# Design review: a nanobody against an Oceanospirillales CULT domain

A tryptophan, offering both a broad nonpolar face and a hydrogen-bond donor, is the landmark of this site on the target, a CULT domain-containing protein from Oceanospirillales. The binder is a nanobody (VHH).

Target sequence: MQAYAYLLKEESEQQLLDKLLPKTHPLLQPDPQQLYLCIHCRQVISDQQQLLAVRGSHEHYRINPAGADFRFLCLKRADGCRIEGPATTEASWFSGHCWQFAHCSHCDAQLGWYFSGEQPHFFGLIKSKLLLELAG

Starting nanobody: QVKLQQSGGGLVQPGGSLRLSCAASESISSFYRAGWYRQAPGNQRELVATITSDGSTRYADSVKGRFTISRDNAKNTVYLQMNNLEPGDTAVYYCNLKEPTGFGLEDGYWGQGTQVTVSS

A model of the two together, with the target as the first chain:
């Protein structure tokens, strides 16, 4: 188990029984919130509570027409991103969705894409461009 | 291919103004976005301002109301007007043009950098 890969799974699935939550109401405390940070500037991009299962998984592996491969997380919200660029269905991995670029709102690095059109709308954020940090 | 030549920086006192220019060697009308970034020593590069091809602008909170980005397609030039400068604005400033490459990726073209120093 790679710590980041394990921690990028929905931590909420392990809540309530996790003895690593020393709060005033341990049984009412959620699992520690995992924050997703921009790898370049460390701005908070999103968190584990935003993970969204799309087509049965919150994590996908896809290859674009030029042969570049991506492993990304699906998130219903990523407030640290800015959506930019033209909306297009070109080479969309999700039928019924168009996509736009998703950039870090602070440093402007591309972190992935925003998929819209049919519901659900979601961000696909590239795992290698995110850092995982436990909310302290 | 596209080359960006920056000019207009320098030393200025707090409260002063500077205008940065970024001249492109080719037409800028096809790029979906132009932007200005800055990097102070020891810090990560941060976005300062953007202007999209439809004219929409966005600014970092730290510069909103003081800086204005603009573009002149006829002159293939992007500008950053900086007013009421503060010592915290001291940085190397970079211009950037972005275009989509298709397939979910984009390319960026960068200027060489222009030093702006705000000191009393």
């Amino acid at each position: 188990m790679q710590a980041y890969a394990y921690l990028l799974k929905e931590e909420s699935e392990q809540q309530l029984l996790d003895k690593l939550l020393p709060k005033t109401h341990p049984l009412l405390q959620p699992d520690p919130q995992q924050l997703y940070l921009c790898i370049h500037c460390r701005q908070v991009i999103s968190d584990q509570q935003q993970l969204l299962a799309v087509r049965g998984s919150h994590e996908h592996y896809r290859i674009n027409p030029a042969g570049a491969d991506f492993r990304f997380l699906c998130l219903k919200r990523a407030d640290g991103c800015r959506i930019e660029g033209p909306a297009t269905t070109e080479a969309s991995w999700f039928s019924g969705h168009c996509w736009q670029f998703a950039h870090c709102s602070h440093c402007d690095a591309q972190l992935g894409w925003y998929f819209s059109g049919e519901q659900p709308h979601f961000f696909g954020l590239i795992k290698s461009k995110l850092l995982l940090e436990l909310a302290g | 291919q596209v080359k960006l030549q920056q000019s207009g920086g320098g030393l200025v006192q707090p409260g002063g103004s500077l205008r940065l220019s970024c001249a492109a060697s080719e037409s800028i009308s096809s790029f979906y976005r132009a932007g200005w970034y800055r990097q102070a020593p020891g810090n990560q590069r941060e976005l300062v301002a953007t202007i999209t091809s439809d004219g929409s602008t966005r600014y970092a909170d730290s510069v909103k109301g003081r800086f204005t980005i603009s573009r002149d397609n006829a002159k293939n030039t992007v500008y950053l007007q900086m007013n009421n400068l503060e010592p915290g604005d001291t940085a190397v400033y970079y211009c950037n043009l972005k275009e989509p490459t298709g397939f979910g990726l984009e390319d960026g073209y960068w200027g060489q950098g222009t030093q702006v120093t705000v000191s009393s």

Numbering runs sequentially along each chain and follows no antibody scheme. Every structure and outcome here is computed, not measured.

That tryptophan is target Trp113, one of an aromatic group with Trp93, Trp99 and Phe115. The site also has a charged patch formed by Arg82, Glu84 and Asp108. Each mutant carries one or more swaps and is compared with its parent, the working design, which is the best so far.

## 1. Leu105Asn

The predicted affinity of Leu105Asn is compromised. In the working design, CDR3 Leu105 rests against target Phe70, whereas the mutant cannot be placed reliably. Asparagine is close to leucine in size but polar, so it probably makes a poor partner for the phenyl ring. Leu105 stays.

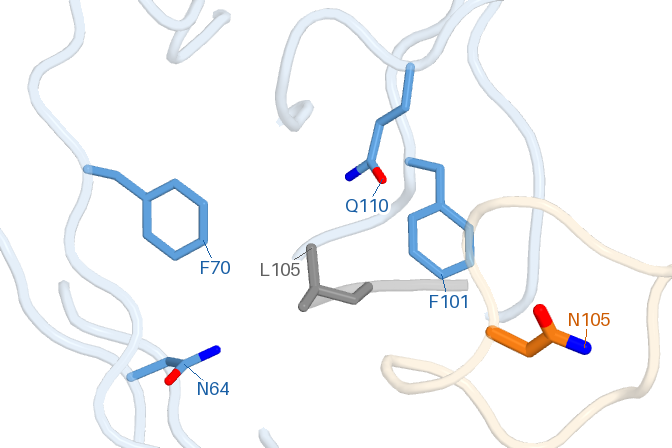
Leu105Asn laid onto the earlier design's pose, with the old side chain gray, the new one orange, and target Asn64, Phe70, Phe101 and Gln110 blue. Dashes in these pictures mark polar contacts in a single prediction; the description keeps to bonds found in a majority of the models.

## 2. Arg33Asn

Compared with the working design, Arg33Asn produces looser predicted binding. CDR1 Arg33 forms salt bridges with target Glu84 and Asp108, despite lying near the like charge of target Arg82. The mutant has no dependable pose. A short, neutral amide cannot supply those bridges, which likely costs more than easing the repulsion gains. Arg33 is kept.

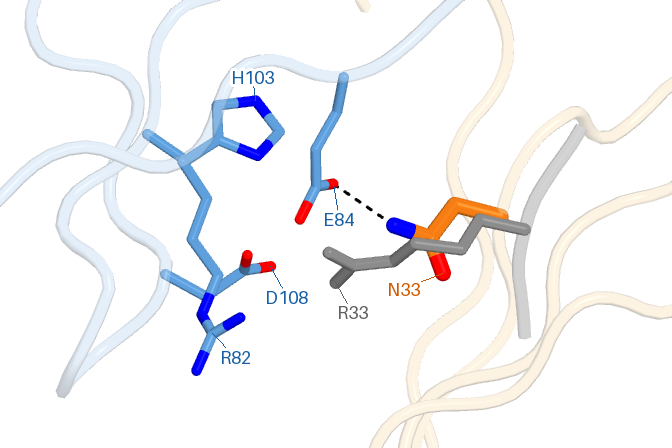
Arg33Asn beside target Arg82, Glu84, His103 and Asp108.

## 3. Tyr32Phe and Leu105Tyr

Tyr32Phe with Leu105Tyr: a worse binder, as modelled. CDR1 Tyr32 lies against target Gly85 and Phe101, and binder Leu105 against target Phe70. One swap removes a hydroxyl and the other introduces a larger, more polar side chain. With the mutant's placement uncertain, neither can be singled out, and both are dropped.

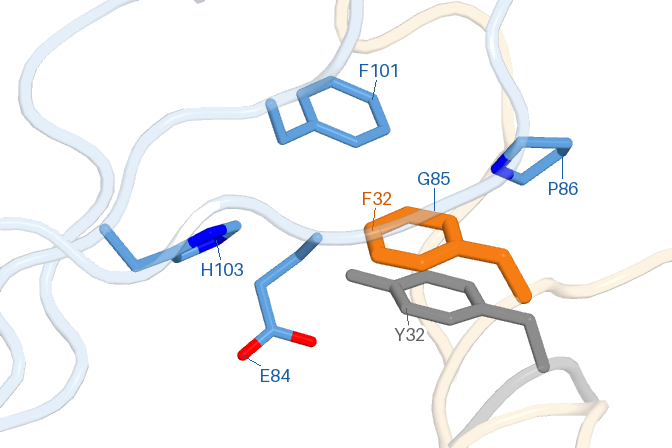
Tyr32Phe with target Glu84, Gly85, Pro86, Phe101 and His103.

## 4. Phe103Leu, Gly104Ser and Leu105Phe

Predicted binding by the Phe103Leu, Gly104Ser and Leu105Phe mutant trails that of the working design. In CDR3, Phe103 contacts target Asn64 and Pro65 and hydrogen bonds to Asn64 through its backbone. The backbone of Gly104 bonds to target Gln110 and Trp113, while Leu105 meets target Phe70.

No trustworthy pose emerges for the mutant. Changing consecutive residues may disturb the loop shape that presents those bonds, and the original stretch stays.

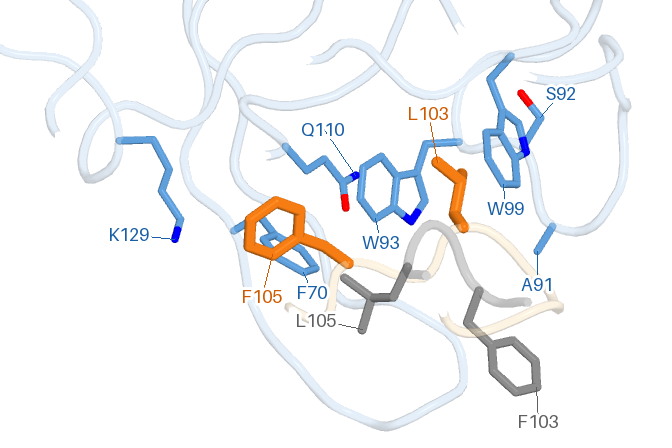
Phe103Leu and Leu105Phe among target residues including Phe70, Trp93, Trp99 and Gln110.

## 5. Tyr32Ala, Phe103Leu and Gly104Pro

Relative to the working design, Tyr32Ala, Phe103Leu and Gly104Pro together weaken the predicted association. Alanine removes the ring that meets target Gly85 and Phe101, and leucine replaces the one beside target Asn64 and Pro65. Proline restricts the backbone and removes its NH just where the loop bonds to target Gln110 and Trp113. Any of these could matter, but the new contacts are unresolved. None is adopted.

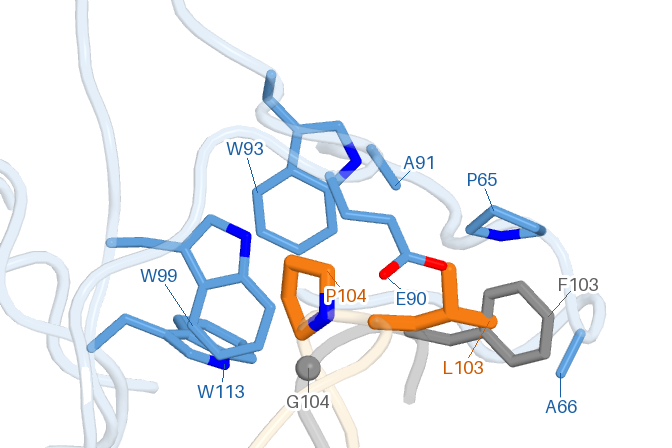
Gly104Pro and Phe103Leu near target Pro65, Ala66, Trp93, Trp99 and Trp113.

## 6. Leu105Trp

Computed affinity is compromised for Leu105Trp. The leucine's contact with target Phe70 gives way to an unsettled pose. Tryptophan is largely nonpolar, so this result, taken with the asparagine, suggests that the position needs moderate size as well as hydrophobicity. The mutants containing tyrosine or phenylalanine here fit that reading. The starting sequence remains the working design.

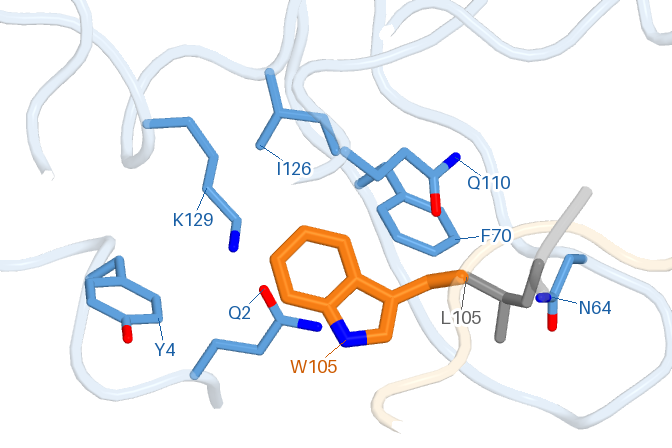
Leu105Trp with target residues including Asn64, Phe70, Gln110, Ile126 and Lys129.

## 7. Thr52Gln

Set against the working design, Thr52Gln produces tighter predicted binding. CDR2 Thr52 makes no consistent contact, while glutamine hydrogen bonds to target Glu84, presumably because its longer side chain brings a donor within reach. Binder Tyr32 also gains packing against Glu84 and a hydrogen bond to target His103, so part of the benefit may be indirect. Gln52 is carried forward.

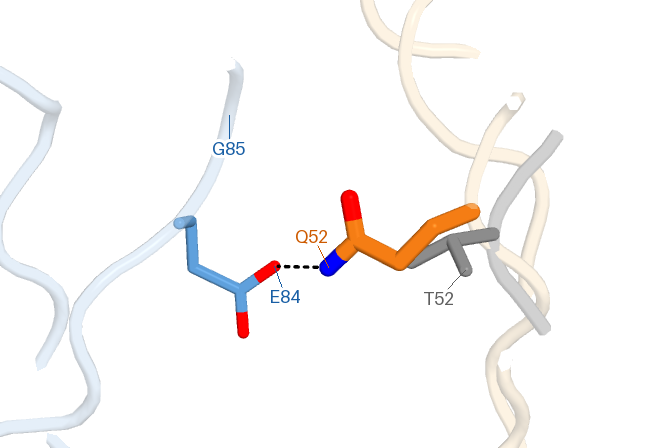
Thr52Gln beside target Glu84 and Gly85.

## 8. Arg33Glu

Arg33Glu: a far worse binder in the prediction. Binder Arg33 pairs with target Glu84 and Asp108, and no reliable arrangement appears once its charge is reversed. A carboxylate facing these acids would be expected to turn attraction into repulsion, with nearby target Arg82 apparently unable to compensate. The arginine remains.

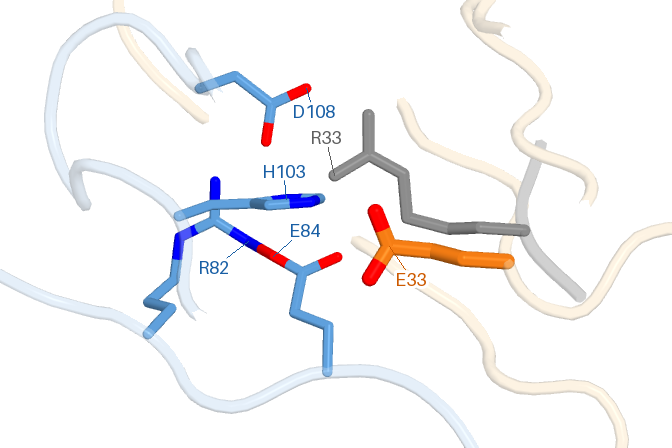
Arg33Glu with target Arg82, Glu84, His103 and Asp108.

## 9. Gly104Ala

Modelled binding by the Gly104Ala mutant falls far behind that of the working design. Binder Gly104 engages target Gln110 and Trp113 through its backbone, and the mutant's position on the target is uncertain. Glycine can adopt backbone angles that strain other residues, so even a methyl group may upset this part of CDR3, although no pose confirms it. Gly104 is retained.

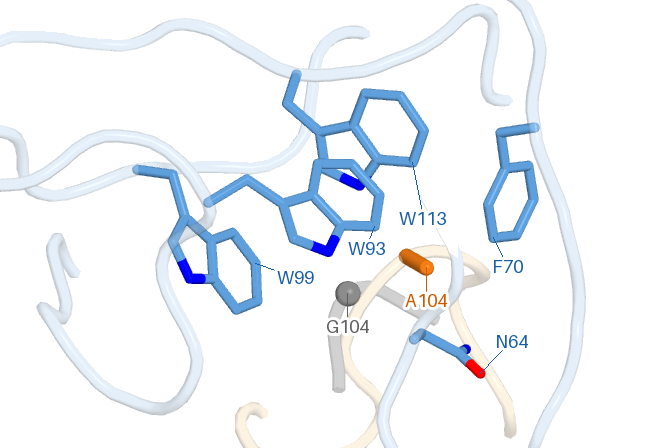
Gly104Ala near target Asn64, Phe70, Trp93, Trp99 and Trp113.

## 10. Phe103Ile

Relative to the working design, Phe103Ile strengthens the predicted association. The backbone bond to target Asn64 persists, but the side chain changes partners. Phenylalanine lies against target Asn64 and Pro65, whereas isoleucine nestles among Ala91, Trp93, Trp99, Trp113 and Phe115. Its compact, branched shape seems to suit this aromatic pocket.

Binder Glu106 also gains a backbone bond to target Gln110. Elsewhere in the binder, Tyr32 loses its bond to target His103, and Tyr37's packing and Lys98's salt bridge with target Asp108 disappear. Filling the pocket plausibly outweighs these losses, and Ile103 joins the working design.

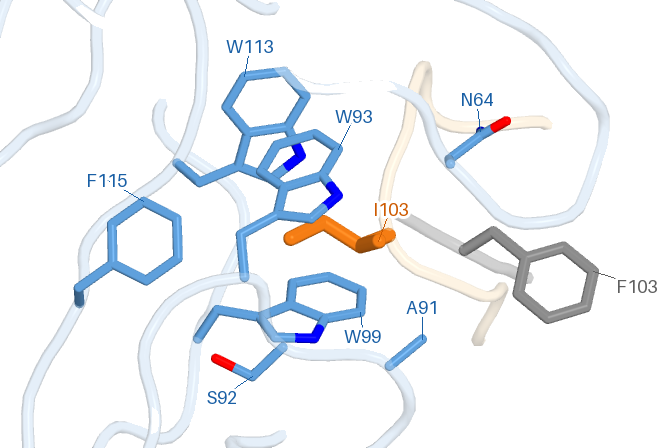
Phe103Ile with target Asn64, Ala91, Ser92, Trp93, Trp99, Trp113 and Phe115.

## 11. Tyr32Arg, Arg58Met and Gly104Tyr

Predicted affinity is compromised when Tyr32Arg, Arg58Met and Gly104Tyr are combined. Binder position 32 trades packing across target Glu84, Gly85, Pro86 and Phe101 for a salt bridge to Glu84, and binder Gln52 loses its bond to that acid. CDR2 Met58 keeps contact with target Arg82 without the like charge.

Binder Tyr104 preserves the backbone bonds of glycine, touches target Phe70, Trp93, Trp99, Trp113 and Phe115, and bonds to the backbone of Ala91 and Trp93. A side chain can therefore fit here. However, binder Ile103 loses contact with Ala91 and Trp93, which hints at competition for the pocket. No swap is isolated, and none is kept.

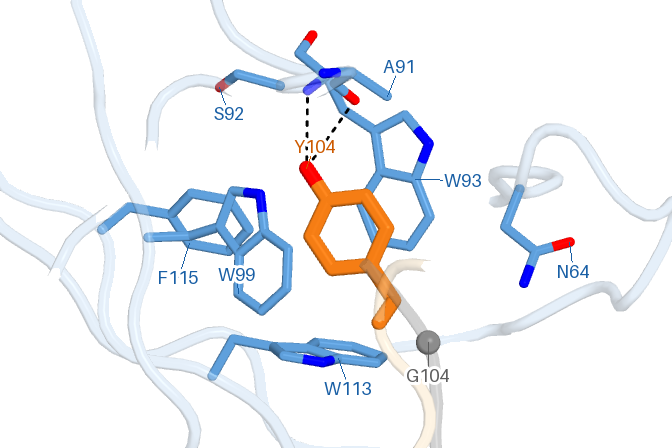
Gly104Tyr among target residues including Ala91, Trp93, Trp99, Trp113 and Phe115.

## 12. Pro100Arg, Thr101Ser and Gly102Glu

Together, Pro100Arg, Thr101Ser and Gly102Glu produce tighter computed binding than the working design. The old CDR3 residues only graze target Pro86, Trp99 and Phe101. Now Arg100 bonds to the backbone of target Pro86 and lies along Thr88, Trp99 and Phe101. Binder Ser101 brushes target Glu90, and Glu102 rests on target Pro65 while bonding to the Ala66 backbone. Binder Arg58 adds a salt bridge to target Glu84.

Fuller engagement of the loop may explain the gain, but the credit cannot be divided. All three swaps go forward.

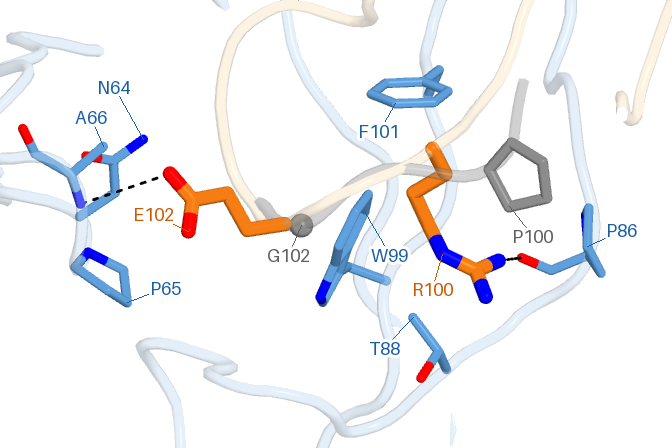
Pro100Arg and Gly102Glu with target Asn64, Pro65, Ala66, Pro86, Thr88, Trp99 and Phe101.

## 13. Arg100Gly

Arg100Gly: a better binder, as computed. Glycine gives up the arginine's bond to target Pro86 and its packing, and only skims target Trp99 and Phe101. Meanwhile, binder Glu102 gains a hydrogen bond to target Asn64. The arginine's contacts are evidently dispensable, and a more flexible backbone may let the rest of CDR3 settle better. The working design takes Gly100.

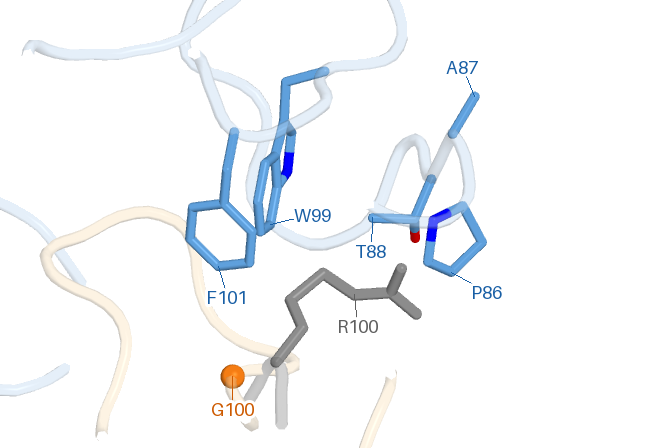
Arg100Gly beside target Pro86, Ala87, Thr88, Trp99 and Phe101.

## 14. Gly100Ile

Predicted binding by the Gly100Ile mutant trails that of the working design. Isoleucine presses against target Pro86, Trp99 and Phe101, where glycine makes little contact. However, binder Tyr32 loses its hydrogen bond to target His103, which the working design has by now regained. As with arginine, bulk here may buy local contact at the expense of the fit nearby. Gly100 stays.

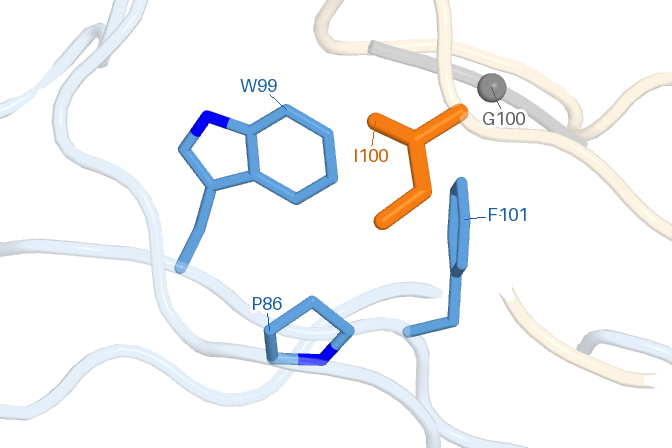
Gly100Ile with target Pro86, Trp99 and Phe101.

## 15. Tyr32Leu and Gly100Ser

Relative to the working design, Tyr32Leu with Gly100Ser greatly weakens the modelled association. Binder Tyr32 covers target Glu84, Gly85, Pro86 and Phe101 and bonds to His103, while binder Gly100 hardly meets the target. The mutant yields no credible pose. Leucine lacks both the flat ring and the hydroxyl, and serine may restrict the loop, so either swap could contribute. Both are discarded.

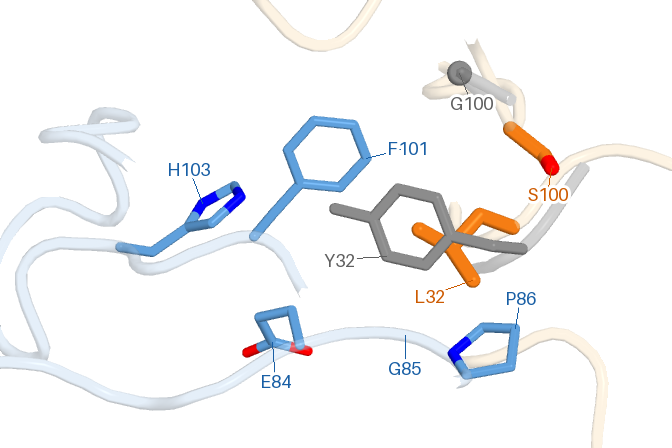
Tyr32Leu and Gly100Ser near target Glu84, Gly85, Pro86, Phe101 and His103.

## 16. Glu102Leu and Gly108Ser

Predicted affinity is improved for Glu102Leu with Gly108Ser. Binder Leu102 keeps the contact with target Pro65 but lacks glutamate's bonds to target Asn64 and Ala66. Binder position 108, late in CDR3, has no lasting contact before or after. Leucine may suit the nonpolar proline ring while avoiding the cost of stripping water from a charge, but the contacts alone do not explain the gain. Both swaps are adopted, with their shares unknown.

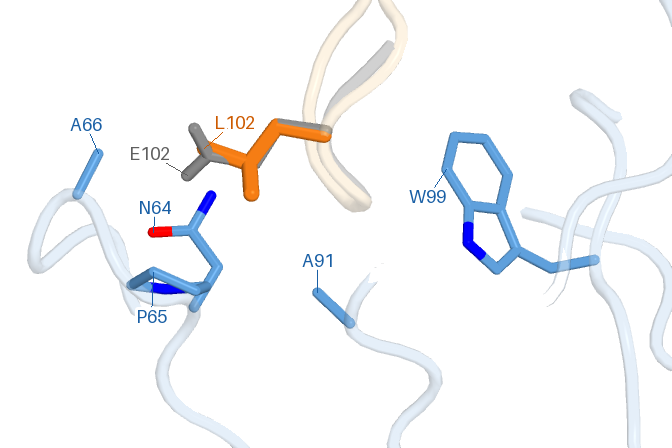
Glu102Leu with target Asn64, Pro65, Ala66, Ala91 and Trp99.

## 17. Ile103Thr

Compared with the working design, Ile103Thr produces much looser predicted binding. Threonine keeps the backbone bond to target Asn64 but loses the packing against Ala91, Trp93, Trp99, Trp113 and Phe115. Binder Leu102 shifts from target Pro65 to Glu90, and binder Glu106 stops packing against target Gln110. Threonine branches like isoleucine but is smaller and polar, which points to nonpolar filling of the pocket as the missing ingredient. Ile103 is kept.

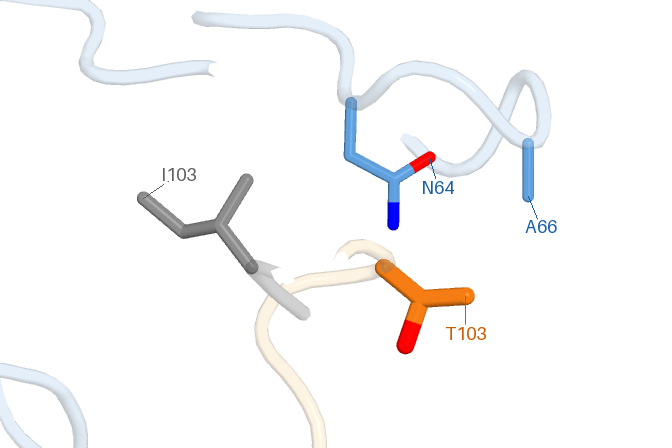
Ile103Thr, with the old binder laid onto the new pose, beside target Asn64 and Ala66.

## 18. Arg33Ser

Arg33Ser: a worse binder, by prediction. The salt bridges from this position to target Glu84 and Asp108 vanish, and serine finds no stable partner. Binder Lys98 picks up a bridge to Asp108, apparently without making up the difference. Like the asparagine and glutamate mutants, this one suggests a need for a long, positively charged side chain. Arg33 stays.

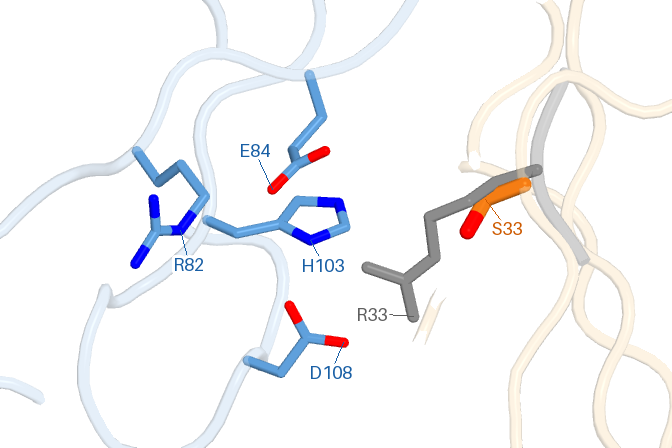
Arg33Ser near target Arg82, Glu84, His103 and Asp108.

## The final design and what the target wants

The best design overall is mutant 16, which is predicted to bind far better than the start and has a confidently modelled interface. It differs from the starting nanobody by Thr52Gln, Pro100Gly, Thr101Ser, Gly102Leu, Phe103Ile and Gly108Ser.

Final nanobody: QVKLQQSGGGLVQPGGSLRLSCAASESISSFYRAGWYRQAPGNQRELVATIQSDGSTRYADSVKGRFTISRDNAKNTVYLQMNNLEPGDTAVYYCNLKEGSLIGLEDSYWGQGTQVTVSS

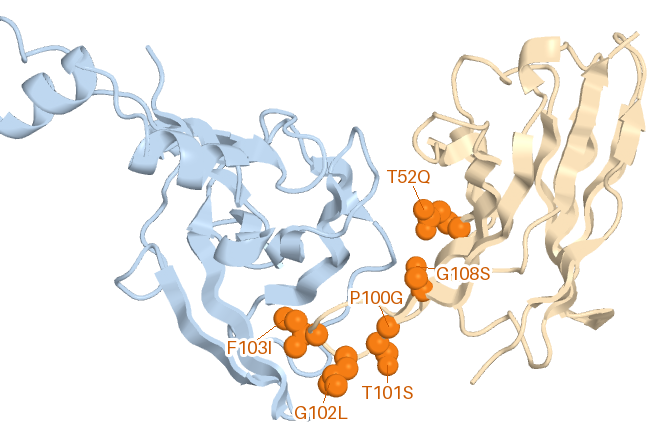
The whole final complex, with the target pale blue, the binder pale orange, and side chains that differ from the start as orange spheres.

The predictions favor a CDR3 that places a compact hydrophobic side chain, Ile103, in the target pocket lined by Trp93, Trp99, Trp113 and Phe115. Around it, they favor binder Gly104 bonding through its backbone to target Gln110 and Trp113, a medium-sized nonpolar Leu105 against target Phe70, and glycine over bulkier residues at binder position 100. Binder Leu102 sits on target Pro65, though neither it nor Ser101 nor Ser108 is tested alone.

At the charged patch, the predictions favor binder Arg33 pairing with target Glu84 and Asp108, a donor with the reach of binder Gln52 for Glu84, and probably the ring and hydroxyl of binder Tyr32. Binder Lys98 and Glu106 meet target His103, and framework Tyr37 and Leu47 meet target Asp108, but their preferences are unexplored.

The swaps to avoid, on these predictions, are those that remove or reverse the charge at binder position 33, put a small polar residue at 103, replace the glycine at 104, or make 105 polar or bulky. Extra contacts alone are a poor guide, since the computed interface can improve when some are given up.